The binder covers a polar surface of an HNH domain-containing protein from Chloroflexota, made up of a helix near the N-terminus, a second helical stretch and neighbouring loops. The starting design, an 84-residue minibinder, meets it with helices 1 and 3.

Target sequence: MSRKNELRNQLYERDGTKCHYCGIEEKDFVPIWGEFYGGKKRGPTLEVDRKDNRRGHEIENCVLACAVCNNAKSDRFAYDEFRRSGNVIREIWQQRKAKPSQS

Starting binder sequence: SEELEDLISRLLVQVRVQARQEGKYSEEQIKEIEESFKKKLSKVYESDLSEDEKEDEMFDLYFKMVELIENYGGGKEFEYLLNN

In silico complex, binder last:
């Protein structure tokens, strides 16, 4: 098993299967993203994100993030900045879950 | 290939985590889930598909397994679906 996979496995064991920023669960990617779901390659499951891009891949500096949050944060936001954006994205996902059905 | 073997190992951990966080499976059931998933992944690994097709199938199997884990809580129908 590669060192990258070891870190990923440790993060799953530590944090579970939800995005650190927006809280979307892996099992909800298809239902919540629906017609916008296009991630067959690197996006089908959570990705490793470094909180501080200037530091290495220490487990304390890493979280799991969905493709939406991982791509949006990239290297363009400080961690604390993107935490606020993640909260707004979380609210949007919660609204989608609340009204997908009329019954 | 080394990349597919790494993917198999990674997805097995993810299935274990998914099963544990549902909170309704014993450790014995989680082990059975892992073994069933491993057998399904091995069949894809051994197949004549291309590397990209194998990768796609393995992710498809993962999400099918996650759906099974979420929607069933053990019992005879779960065991049947798990083994077939």
């Amino acid at each position: 098993m590669s060192r990258k996979n070891e870190l990923r496995n440790q993060l799953y064991e530590r944090d579970g299967t939800k995005c650190h920023y927006c809280g979307i669960e892996e099992k909800d990617f298809v239902p919540i993203w629906g017609e916008f779901y296009g991630g067959k390659k690197r996006g089908p499951t959570l990705e490793v994100d470094r909180k501080d891009n200037r530091r290495g891949h220490e487990i304390e500096n890493c979280v799991l993030a969905c493709a939406v949050c991982n791509n949006a944060k990239s290297d363009r936001f400080a961690y604390d900045e993107f935490r606020r954006s993640g909260n707004v994205i979380r609210e949007i996902w919660q609204q989608r879950k609340a009204k997908p059905s009329q019954s | 290939s080394e990349e597919l073997e790494d993917l198999i190992s990674r997805l097995l951990v993810q299935v274990r985590v998914q099963a544990r966080q549902e909170g309704k499976y014993s450790e014995e059931q989680i082990k059975e889930i892992e073994e069933s998933f491993k057998k399904k992944l091995s069949k894809v690994y051994e197949s004549d598909l291309s590397e990209d097709e194998k990768e796609d199938e393995m992710f498809d199997l993962y999400f099918k397994m996650v759906e099974l884990i979420e929607n069933y809580g053990g019992g005879k129908e779960f065991e049947y679906l798990l083994n077939n």

All structures here are computer models, and every effect on binding is predicted from them rather than measured. Replacements always refer to the binder, and each design is built from and compared with the running best.

## Design 1

Q: What does Gln21Arg do on helix 1?

A: It gives a poorer predicted binder. Gln21 hydrogen-bonds to the backbone of target Thr17, whereas arginine only rests against target Gly16. Losing that bond, and some packing by binder Val17 and Phe63, may explain the decline.

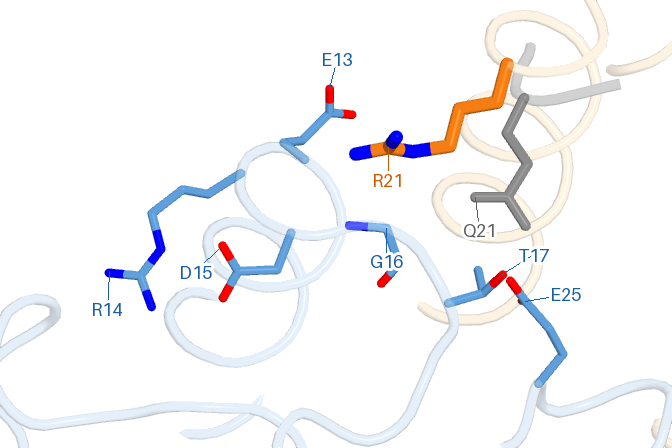
Gln21Arg near target Gly16 and Thr17, with the old side chain gray, the new one orange and target residues blue. Dashes in these pictures mark polar contacts in a single prediction; the text counts only contacts that most of the models share.

## Design 2

Q: How does Gln14Arg, also on helix 1, fare?

A: This is a poorer predicted binder. Arginine keeps glutamine's packing against target Tyr12, adding a salt bridge to target Glu26 and a hydrogen bond to target Thr45. These apparent gains leave the result unexplained.

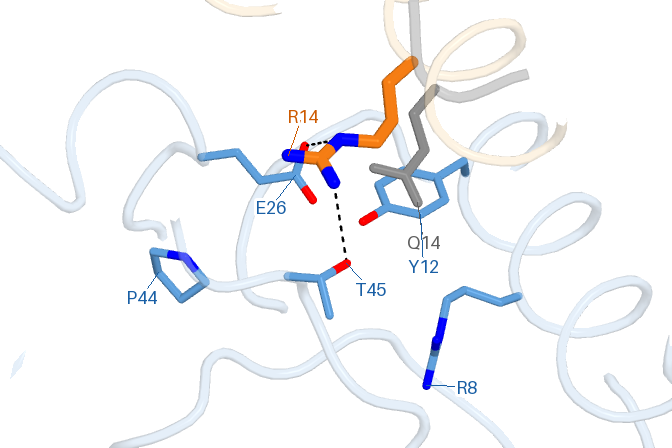
Gln14Arg with target Tyr12, Glu26 and Thr45.

## Design 3

Q: What follows from Val13Ile/Val17Tyr/Phe59Asp, spanning both helices?

A: A far poorer predicted binder results, with no reliable placement on the target. The original valines lie against the target's first helix, and Phe59 against target Pro44. Crowding by larger side chains is plausible, but no replacement is isolated.

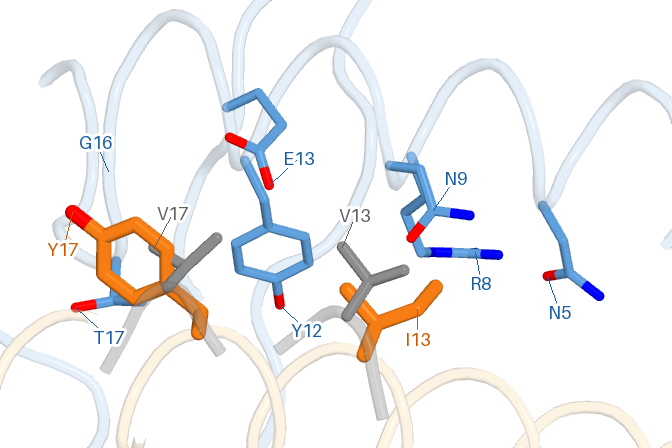
Val17Tyr and Val13Ile with target Asn9, Tyr12 and Glu13.

## Design 4

Q: How does helix 1 take Ser9Phe/Gln14Phe/Val17Lys?

A: The design is a far poorer predicted binder, and its docking is uncertain. Ser9 only grazes the target, while Gln14 and Val17 both contact target Tyr12. The new rings and lysine may simply need too much room.

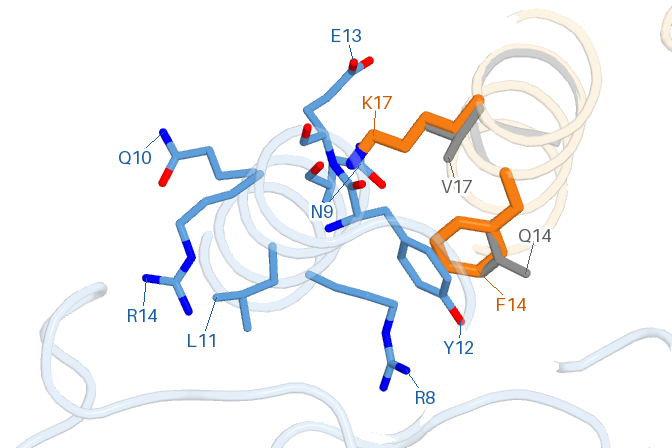
Val17Lys and Gln14Phe, laid onto the earlier pose, near target Tyr12 and Glu13.

## Design 5

Q: What about Asp6Glu/Arg10His/Phe59Gln?

A: Together they make a far poorer predicted binder. Originally, Asp6 meets target Asn5, Arg10 hydrogen-bonds to target Thr45, and Phe59 touches target Pro44. Without a dependable model of the new complex, the cause stays open.

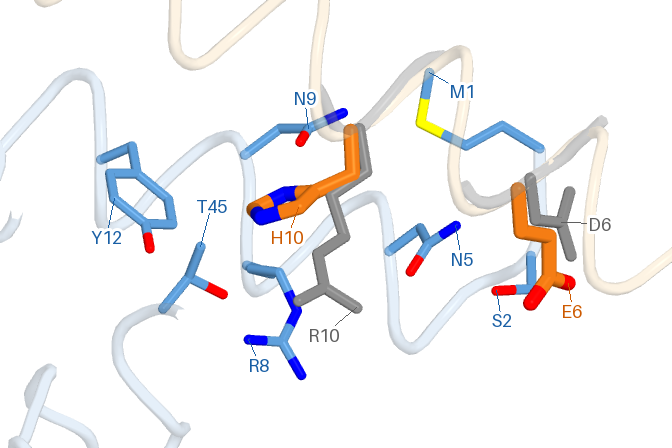
Arg10His and Asp6Glu, laid onto the earlier pose, near target Asn5, Arg8 and Thr45.

## Design 6

Q: Where does Val17Glu/Phe59Ile/Glu70Val lead?

A: It leads to a far poorer predicted binder with no settled orientation. Valine at 70 cannot keep the salt bridge to target Lys27, and glutamate at 17 would put an acid beside target Glu13. Either could contribute, as could losing the ring at 59.

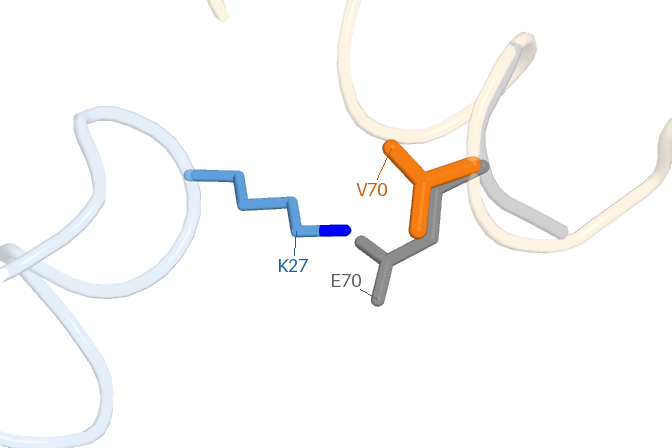
Glu70Val, laid onto the earlier pose, beside target Lys27.

## Design 7

Q: What happens with Gln14Arg/Gln21Arg/Phe59Glu?

A: This is a far better predicted binder, and it becomes the running best. Arg14 packs against target Tyr12 and Thr17 and pairs with target Glu26, while Arg21 hydrogen-bonds to the backbone of target Asp15. Glu59 gives up target Pro44 and only brushes target Arg42 and Thr45, but neighbouring binder Asp60 gains a salt bridge to that arginine.

Each arginine was unfavorable alone, so context matters. An acid at 59 may suit the target's basic loop, though Phe59Glu is never tested by itself.

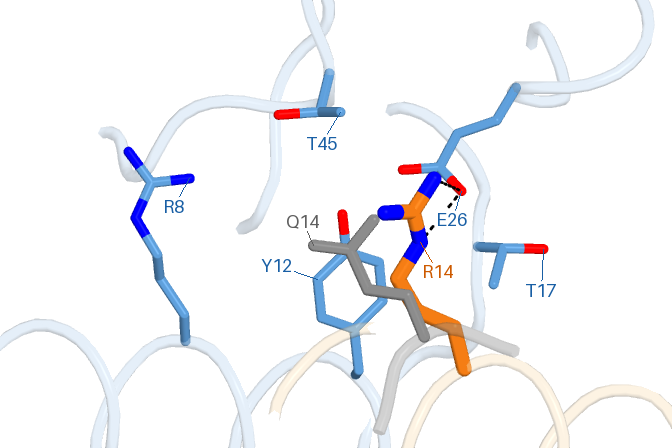
Gln14Arg with target Tyr12, Thr17 and Glu26.

## Design 8

Q: On this background, what does Val17Arg do?

A: It yields a far poorer predicted binder that cannot be placed with confidence. Val17 packs against target Glu13, which arginine could in principle pair with. Since tyrosine, lysine and glutamate here also appear in far poorer designs, the position probably needs something compact and nonpolar.

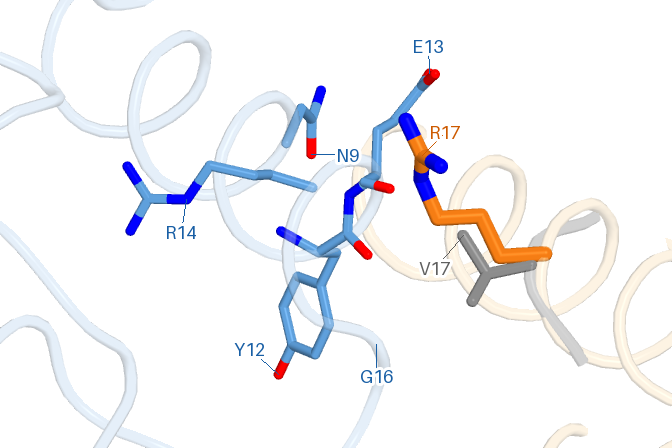
Val17Arg, laid onto the earlier pose, near target Tyr12, Glu13 and Gly16.

## Design 9

Q: How does Glu2Asp/Ser9Thr/Arg10Tyr, early in helix 1, turn out?

A: The outcome is a far poorer predicted binder, with no trustworthy docking. Glu2 hardly reaches the target, but Ser9 and Arg10 hydrogen-bond to target Asn9 and Asn5, respectively. Added branching or a rigid ring might disturb those bonds.

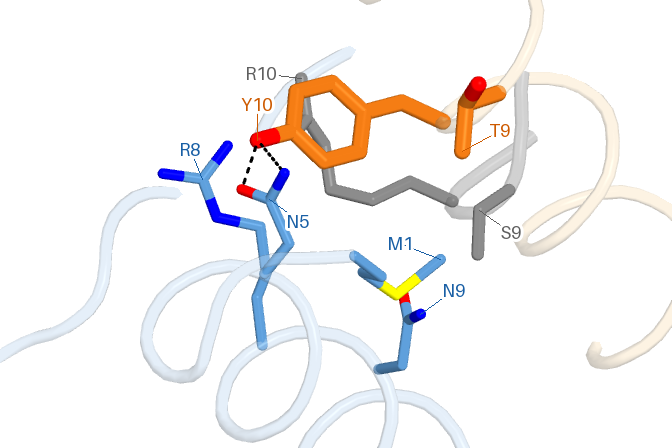
Arg10Tyr and Ser9Thr with target Asn5, Arg8 and Asn9.

## Design 10

Q: What comes of Glu59Arg on helix 3?

A: A far poorer predicted binder emerges, its position unresolved. Glu59 makes little direct contact, yet it lies near target Arg42 in a basic loop. Reversing its charge probably introduces repulsion, so even a lightly touching residue can matter.

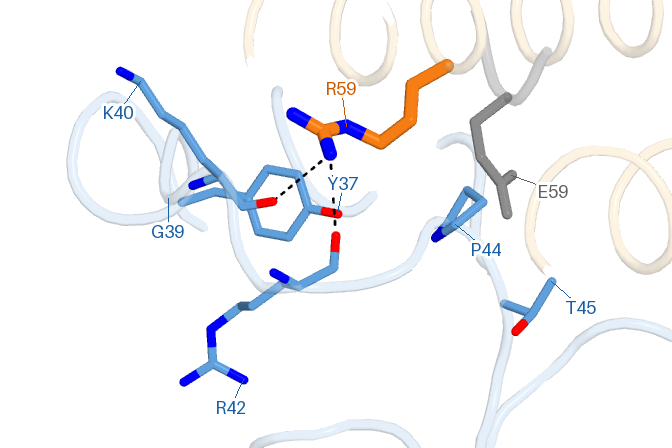
Glu59Arg with target Lys40, Arg42 and Thr45.

## Design 11

Q: What is the effect of Arg14Phe/Asp60Asn/Glu70Arg?

A: The set produces a far poorer predicted binder, lacking a credible bound arrangement. Each replacement removes a charge used in salt bridging: Arg14 with target Glu26, Asp60 with target Lys41 and Arg42, and Glu70 with target Lys27. Their separate costs are unknown.

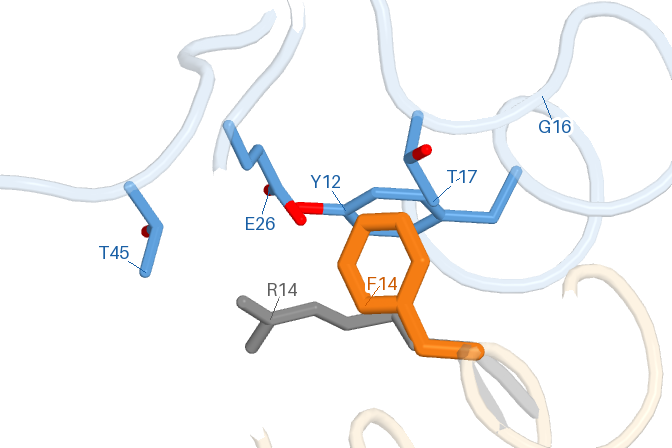
Arg14Phe, laid onto the earlier pose, near target Tyr12, Thr17 and Glu26.

## Design 12

Q: How does Arg10Asn compare?

A: It is a better predicted binder and takes over as the running best. Arg10 hydrogen-bonds to target Asn5 but sits close to the like charge of target Arg8. The short, neutral asparagine bonds to target Asn9 instead, plausibly easing repulsion. Elsewhere, binder Glu59 gains a salt bridge to target Lys40.

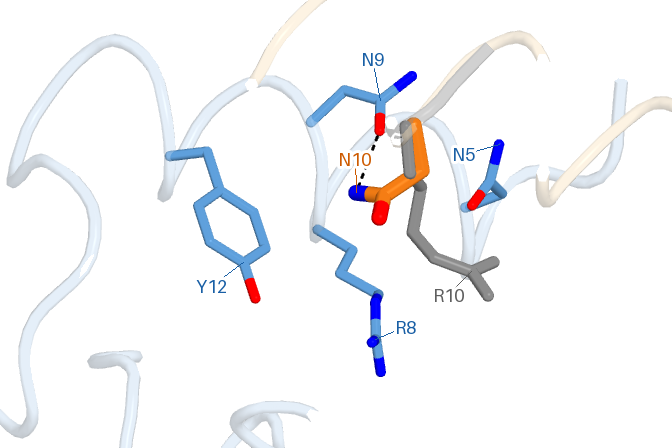
Arg10Asn with target Asn5, Arg8 and Asn9.

## Design 13

Q: What does Tyr62Glu do on helix 3?

A: The design becomes a far poorer predicted binder. Tyr62 hydrogen-bonds to target Glu26, whereas glutamate finds no lasting contact. Tyrosine's reach and hydrogen-donating hydroxyl probably suit this acidic partner, and glutamate offers neither.

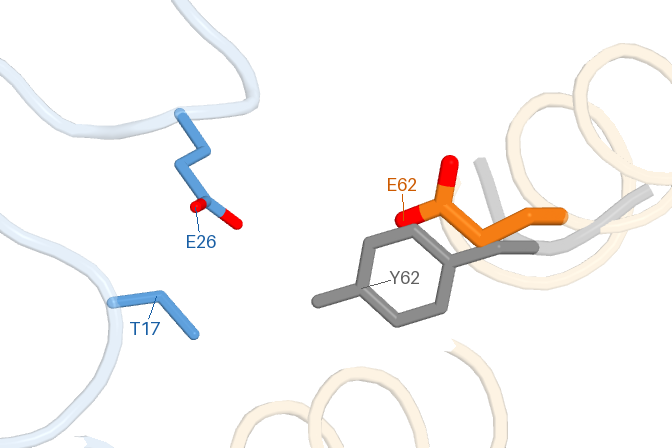
Tyr62Glu with target Thr17 and Glu26.

## Design 14

Q: How does Val13Thr/Asp56Glu/Phe63Thr fare?

A: This combination is a poorer predicted binder. Thr13 keeps valine's contacts with target Asn9 and Glu13, and Glu56 reaches target Lys41. Thr63, however, loses the ring's packing against target Glu26, Lys27 and Arg42, a possible cause that this design cannot isolate.

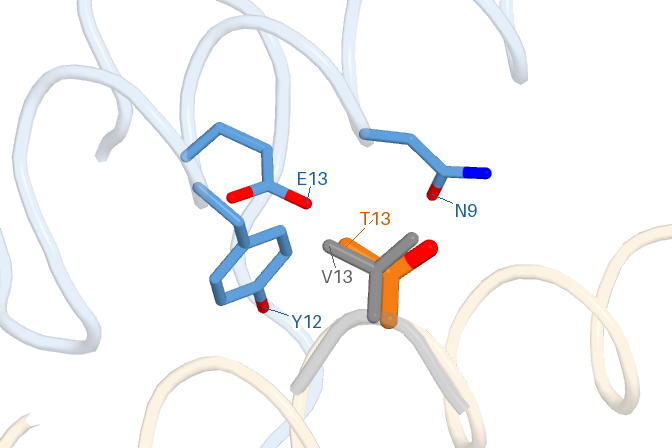
Val13Thr with target Asn9, Tyr12 and Glu13.

## Design 15

Q: What results from Glu2Gln/Asp6His/Tyr62Asn?

A: They give a far poorer predicted binder. Position 2 has little contact to lose. His6 still touches target Asn5 but lacks Asp6's hydrogen bonds to target Ser2 and Asn5, and Asn62 no longer reaches target Glu26. Both losses may contribute.

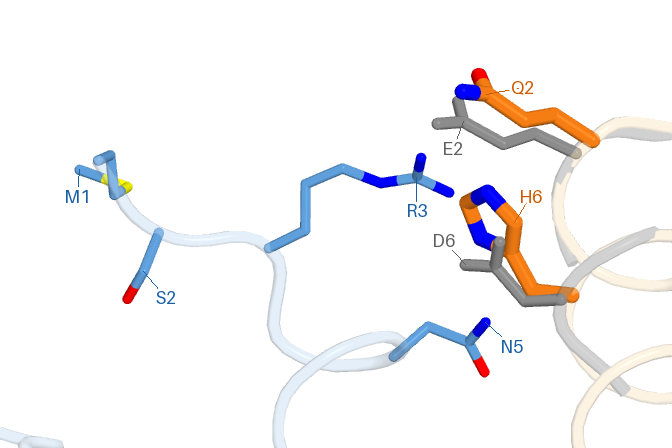
Asp6His and Glu2Gln with target Met1, Ser2 and Asn5.

## Design 16

Q: What about Phe63Leu on its own?

A: Leucine makes a poorer predicted binder. It touches target Pro44 instead of spanning target Glu26, Lys27 and Arg42, and binder Glu59 and Asp60 lose their salt bridges to the basic loop. The broad ring seems to help seat helix 3.

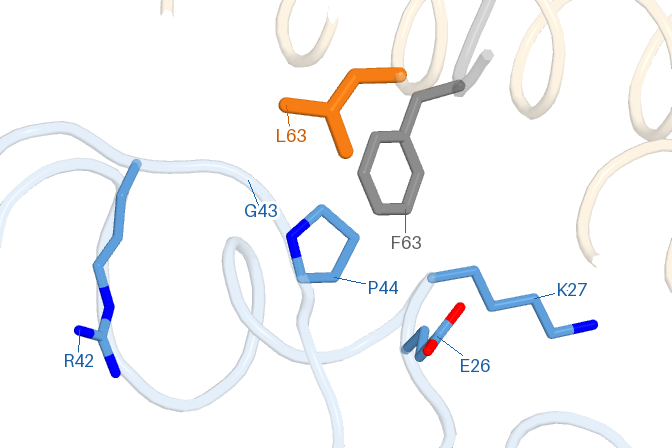
Phe63Leu with target Glu26, Lys27, Arg42 and Pro44.

## Design 17

Q: How does helix 1 respond to Val13Met?

A: The result is a poorer predicted binder. Methionine still packs against target Asn9 and Glu13, but binder Arg16 loses its salt bridge to that glutamate, and binder Val17 its packing there. The longer side chain may displace its neighbours.

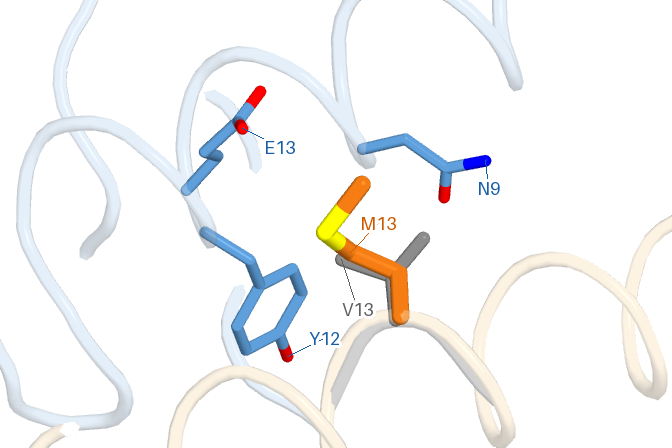
Val13Met with target Asn9, Tyr12 and Glu13.

## Design 18

Q: And what does Val13Ser do?

A: Serine gives a far poorer predicted binder. It keeps touching target Asn9 and trades packing on target Glu13 for a hydrogen bond. Taken with methionine, this suggests that valine's particular size and nonpolar surface matter more than an added polar contact.

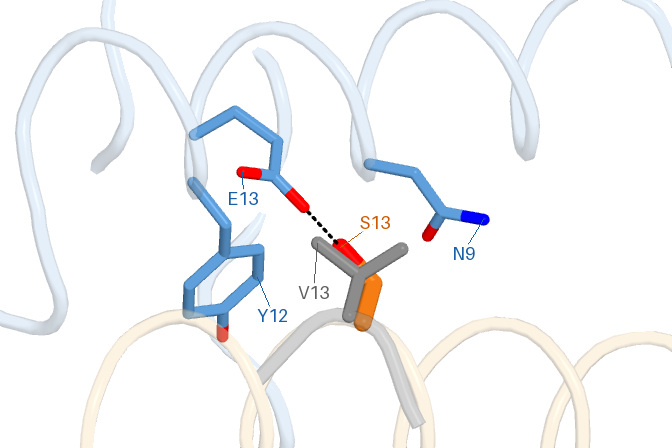
Val13Ser with target Asn9, Tyr12 and Glu13.

## What the target wants

The best overall is design 12, carrying Arg10Asn/Gln14Arg/Gln21Arg/Phe59Glu. It is a far better predicted binder than the start, with a confidently modelled interface.

Final binder sequence: SEELEDLISNLLVRVRVQARREGKYSEEQIKEIEESFKKKLSKVYESDLSEDEKEDEMEDLYFKMVELIENYGGGKEFEYLLNN

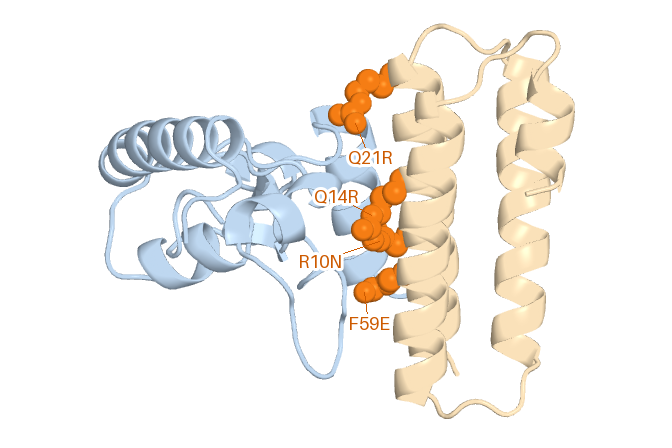
The whole final complex, with the target pale blue, the binder pale orange and side chains that differ from the start as orange spheres.

On binder helix 1, the predictions favor compact, nonpolar valines at 13 and 17 against the target's first helix, and neutral Asn10 facing target Asn9. Binder Asp6 and Ser9 supply further hydrogen bonds. Binder Arg14, Arg16 and Arg21 pair with target Glu26, Glu13 and Glu25, respectively, although the arginines at 14 and 21 help only as part of a set with Glu59.

On binder helix 3, they favor acids at 59, 60 and 70, facing target Lys40, Arg42 and Lys27. They also favor two aromatic residues: Tyr62 to hydrogen-bond with target Glu26, and Phe63 for broad packing.

The predictions argue against positive charge at binder position 59, long or charged side chains at 17, longer or smaller ones at 13, and giving up either ring at 62 and 63.